Biochemist: The target is the bacterial UPF0102 protein GWN26_12750: MSKQLGKWGEAVAAAFLIKKGFELIEKNWRAHPGEIDLVMKDRDEIVFIEVKTRSDIGFGYPEESITDKKIQSLVESCEKYINEKEIDSNWRLDVISIIGDENGIKNIKHIDGLEV

The starting minibinder is: QSGLTPAEHEAAFRREKKELADRNSEIKKRLRKYKGDPGSPEYQEARRQVKATMAQIFLLLLRELARANQ

Backbone model:
């Protein structure tokens, strides 16, 4: 994923969630060696957001090659945030998929970790 | 899986998500309980369990995203 495409996707995801009533807290929070794409707040809950962006459906999602290393990097980053910010509130994990580029959004899909 | 309808897949996903969320809730209670003694075996185990549960949740959500985009 190109750096420009990824940054566009993160901006689109943040705007999408803000319209749903989320508050933006952090963008690209650095946990070395990893990072958290977005940290948002939904009511009283901290929400860690992984954003997956690609230009077209026909190219397959990068997450189709999900590795243990990628998952562990995400987990370590979120745990570092919780500890460093001394988060006592509830937290959850969400994923947003965006298909498109700077010329237009083709699709946005939000899979939340919220228990119904 | 080829044997499940979309509705059946969705129900299975929701059920698994609920199970992991419930587990995570119990681990958070243990983190709060032992927070005053972070060197304790109980606190360190709860921290390990949080990371393991978060890994399972991320994997579940990313797999669901991949399936939904097929």

Structural biologist: All the structures and binding effects we discuss are computed predictions rather than laboratory measurements.

Biochemist: Briefly, what does K28F in the binder do to binding?

Structural biologist: It improves predicted binding, and this design becomes the parent. In helix 1, the lysine lies against target W91 and hydrogen-bonds to its backbone. Phenylalanine gives up that bond but touches both N90 and W91, while binder R32 gains a hydrogen bond to target N90. An aromatic ring probably suits the surface beside the tryptophan.

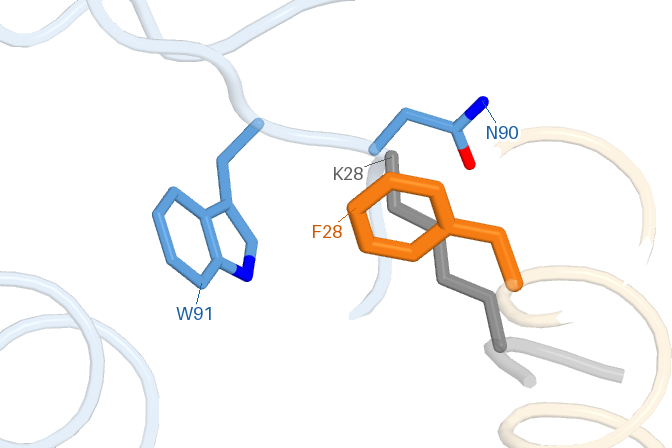
K28F beside target N90 and W91, with the old side chain gray, the new one orange and target residues blue. Only one of the repeated predictions is pictured each time, with dashes for its possible hydrogen bonds; the discussion ignores those that don't recur across predictions.

Biochemist: Would ordering L59I give me a better binder?

Structural biologist: No, a worse one is predicted, so the parent stays. Both side chains touch target I71 from helix 2, so the contacts don't explain the loss.

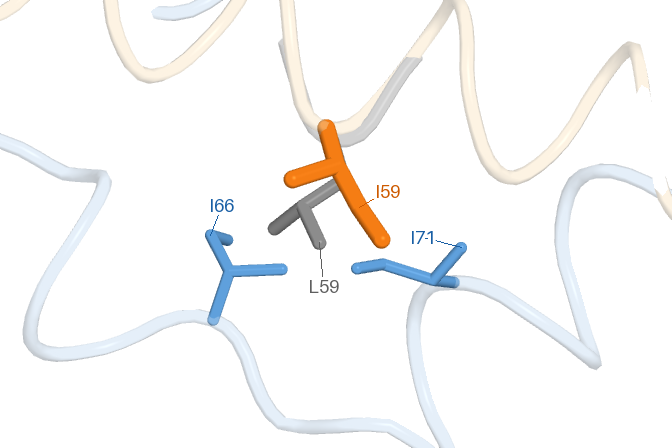
L59I with target I66 and I71.

Biochemist: With M54Q/F58M/L65V, does the binder become less sticky?

Structural biologist: No, it is modelled as about equally sticky, and isn't kept. Q54 trades methionine's contact with target R92 for V75 and a hydrogen bond to W91's backbone. M58 retains phenylalanine's hydrophobic partners, target I71, L74, L93 and V95, but loses E50. V65 keeps target S97 and I111 and adds V95. Gains and losses may cancel.

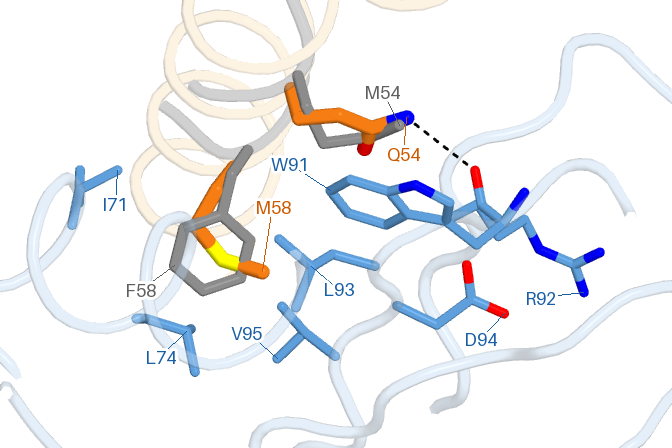
F58M and M54Q among target I71, L74, W91, L93 and V95.

Biochemist: True or false: K17F/M54Q/L65V strengthens binding.

Structural biologist: False; predicted binding gets far weaker. The parent's salt bridge from K17 to target D112 cannot survive, and the side chains facing target W91 and I111 change too. The variant can't be placed reliably, so its new contacts are unknown.

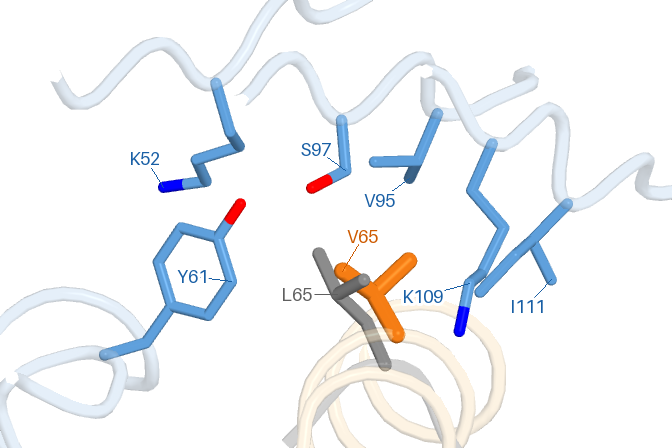
L65V overlaid on the parent's pose, near target V95, S97, K109 and I111.

Biochemist: How does A66M affect binding?

Structural biologist: It impairs computed binding. In helix 2, alanine has no steady partner, whereas methionine reaches target Y61. An added contact need not help, and why this one costs is unclear.

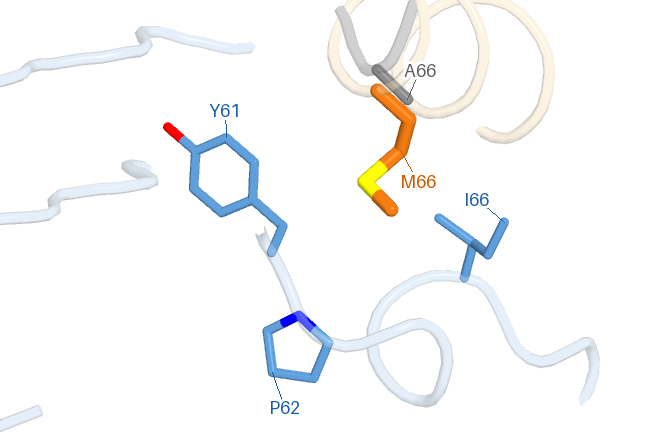
A66M with target Y61, P62 and I66.

Biochemist: Would K51Y/L59N/L62V be a better binder to order?

Structural biologist: No, it is expected to be far worse, with no dependable bound arrangement. Tyrosine cannot replace K51's salt bridges to target E76 and E79, and both leucines meeting target I71 become either polar or smaller. Any of these could be responsible.

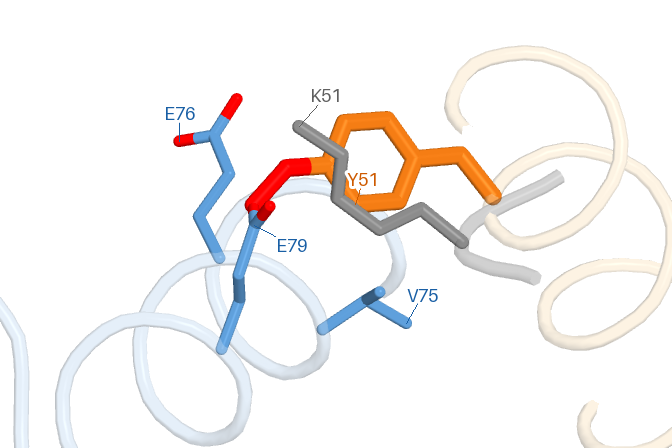
K51Y with target V75, E76 and E79.

Biochemist: Does K17F/N24R/M54Q make the binder less sticky?

Structural biologist: No, stickier in the prediction, and it becomes the parent. F17 loses lysine's salt bridge and hydrogen bond to target D112 but rests against D112 and G113. R24 grazes target W91 and R92, where asparagine had no steady contact, and Q54 again bonds to W91's backbone. K17F and M54Q fare badly alongside L65V, so their value apparently depends on the accompanying mutation.

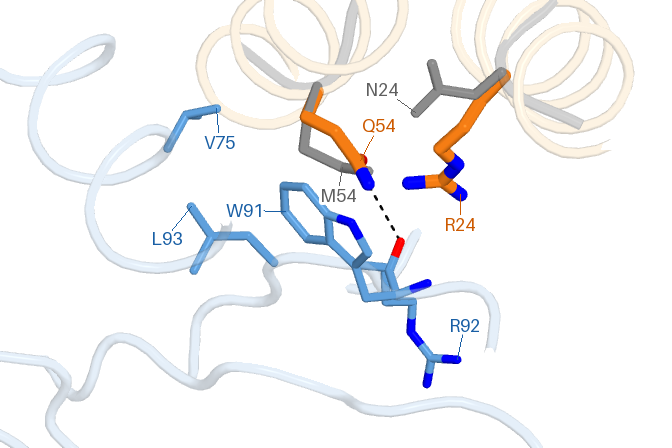
M54Q and N24R with target V75, W91, R92 and L93.

Biochemist: True or false: E64D strengthens binding.

Structural biologist: False; modelled binding is far weaker. In helix 2, glutamate leans on target I111, while aspartate has no lasting contact. Binder F13, F17 and Q54 also lose contacts, though F17 gains target V116. The charge is unchanged, so the likely cause is shorter reach or aspartate's poorer fit in a helix.

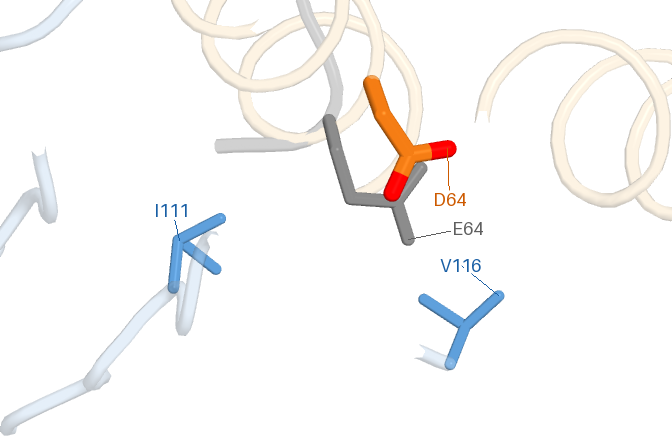
E64D with target I111 and V116.

Biochemist: Briefly, F17K/L61A/N69Q and binding?

Structural biologist: It greatly impairs predicted binding. K17 regains its hydrogen bond to target D112's backbone, and Q69 adds bonds to target Y61 and S97. A61 keeps target I111 but loses D112. The new polar bonds may not repay the lost hydrophobic bulk, though no mutation is isolated.

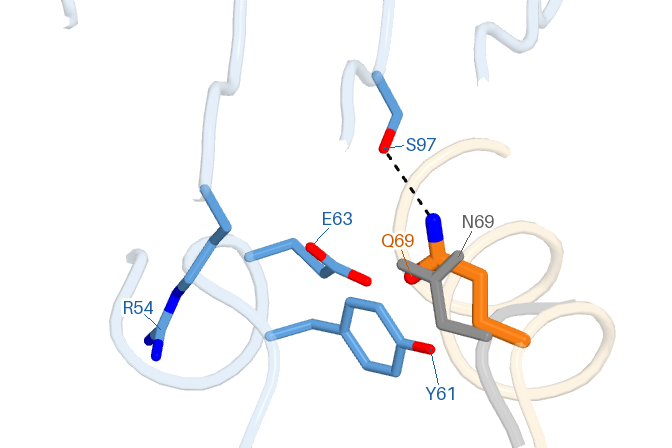
N69Q with target R54, Y61, E63 and S97.

Biochemist: Would ordering F28R/K51Q/L61V improve on the parent?

Structural biologist: No, it is computed to bind far worse, and its placement is uncertain. It removes the ring beside target W91, neutralizes the charge facing target E76 and E79, and shortens the side chain against target I111. Each is a plausible cost.

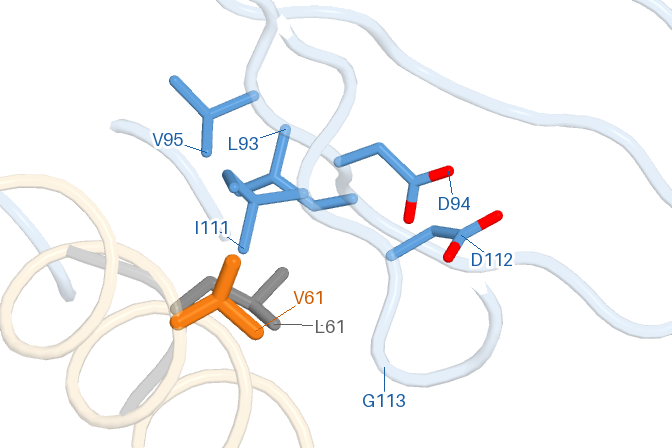
L61V overlaid on the parent's pose, near target L93, V95, I111 and D112.

Biochemist: Is the S2E/L59I/L62N variant less sticky?

Structural biologist: No, it is predicted to be stickier, and all three mutations carry forward. N62 exchanges leucine's contact with target I66 for a hydrogen bond to target K52. I59 still meets target I71, and loop position 2 has no steady partner either way. Since L59I alone hurts an earlier parent, the new bond is a tempting explanation, but it isn't tested separately.

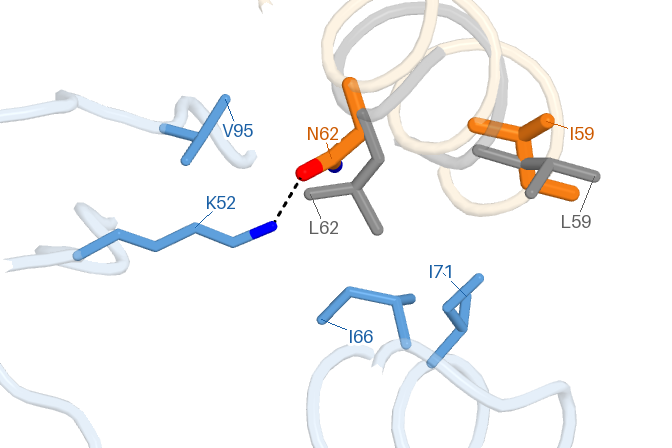
L62N and L59I with target K52, I66, I71 and V95.

Biochemist: True or false: F13Y/F28K/N62H tightens binding.

Structural biologist: False; expected binding is far weaker, with no trustworthy complex to inspect. In the parent, F13 touches target I111 and G113, F28 meets target N90 and W91, and N62 bonds to target K52. An added hydroxyl, a lost ring and a bulkier histidine could disturb those respective sites.

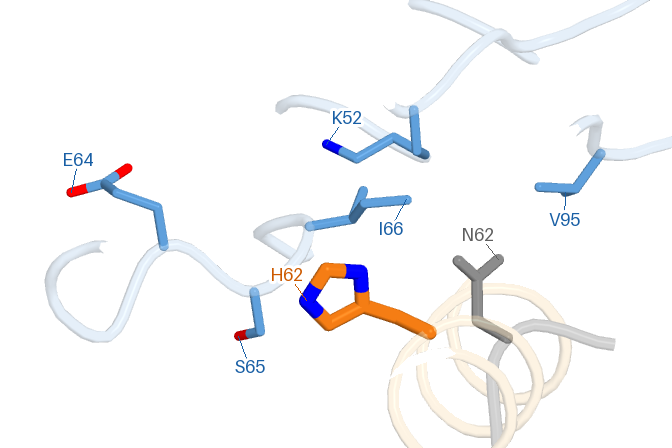
N62H with target K52, E64, S65, I66 and V95.

Biochemist: What does K35R/I59P/L61T do to binding?

Structural biologist: It severely impairs modelled binding and leaves the pose unresolved. Arginine could in principle preserve the binder loop's salt bridge to target D88, and threonine replaces a leucine that only brushes the target. I suspect proline most, since it could distort helix 2 opposite target I71, but that is inference.

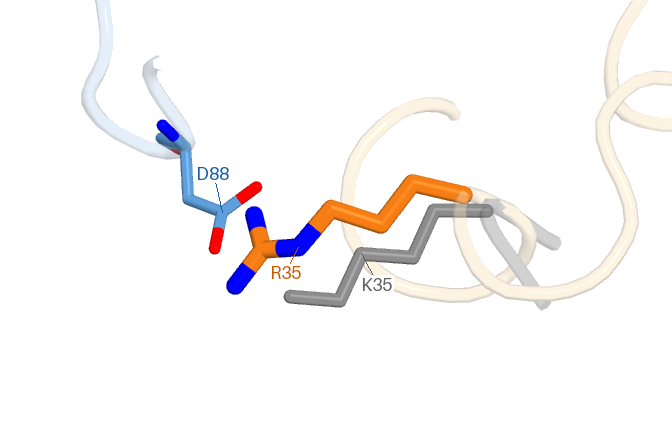
K35R overlaid on the parent's pose, beside target D88.

Biochemist: Would F13A/R24W/R32E give me a better binder?

Structural biologist: No, a far worse one by prediction, without a reliable fit to the target. All three mutations lie in helix 1. They remove the ring touching target I111 and G113, add bulk near target W91, and reverse the charge of the residue bonding to target N90. Their effects can't be separated.

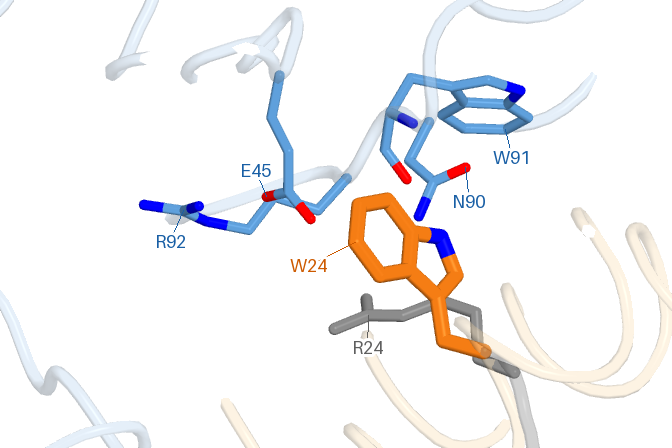
R24W overlaid on the parent's pose, near target E45, N90, W91 and R92.

Biochemist: Does the binder lose stickiness with F17A/K51D/Q54L?

Structural biologist: Yes, it is computed to be far less sticky, and no convincing pose emerges. D51 would face target E76 and E79, probably repelling them. Leucine cannot make glutamine's side-chain hydrogen bond to target W91, and alanine removes the ring against target G113.

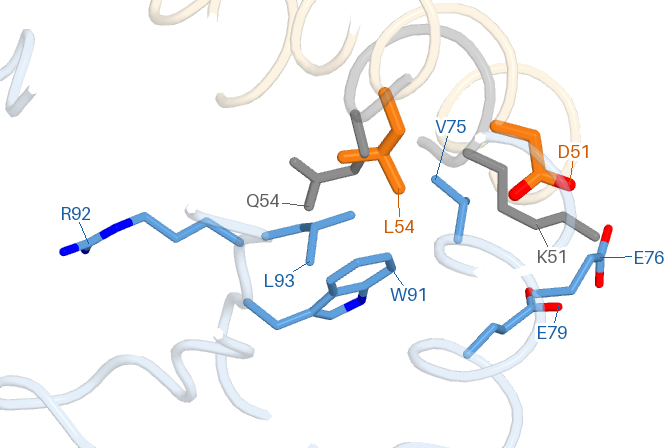
Q54L and K51D overlaid on the parent's pose, near target V75, E76, E79 and W91.

Biochemist: True or false: F28N/V50L/L65V strengthens binding.

Structural biologist: False; predicted binding is much weaker. N28 keeps target N90 but loses W91, which L50 now reaches where valine had no steady contact. V65 loses leucine's contact with target K109. The new contact apparently doesn't compensate for the smaller side chains.

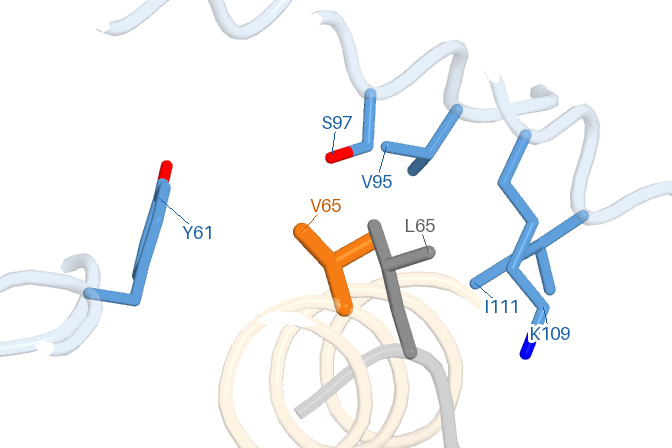
L65V with target Y61, V95, S97, K109 and I111.

Biochemist: Which design is best overall?

Structural biologist: The one carrying S2E/K17F/N24R/K28F/M54Q/L59I/L62N. It is predicted to bind far better than the start, with a confidently modelled interface: QEGLTPAEHEAAFRREFKELADRRSEIFKRLRKYKGDPGSPEYQEARRQVKATQAQIFILLNRELARANQ

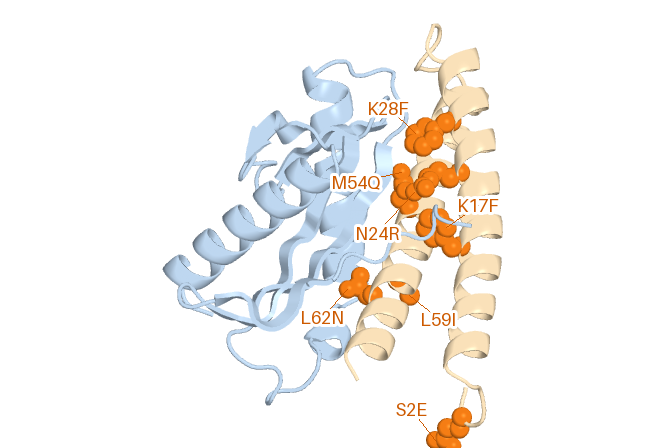
The whole final complex, with the target pale blue, the binder pale orange and side chains that differ from the start as orange spheres.

Biochemist: What does this target want from a binder?

Structural biologist: The predictions favor a hydrophobic face on helix 2 with polar partners around it. Binder F58 sits among target I71, L74, L93 and V95, and L65 spans target V95, S97, K109 and I111. Binder E64 seems to need its length to reach I111. Positive side chains at binder 35, 47 and 51 pair with the target's acidic D88, E79 and E76, while the amides Q54 and N62 bond to target W91's backbone and K52.

On helix 1, they favor phenylalanine at 28 beside target W91, the only gain traced to a single mutation. The best design also sets F13 and F17 against target G113.

They disfavor E64D, A66M and L59I on its own. With less certainty, because the mutations come in groups, they also argue against removing K51's charge, shrinking L61, losing the helix 1 rings or putting proline in helix 2.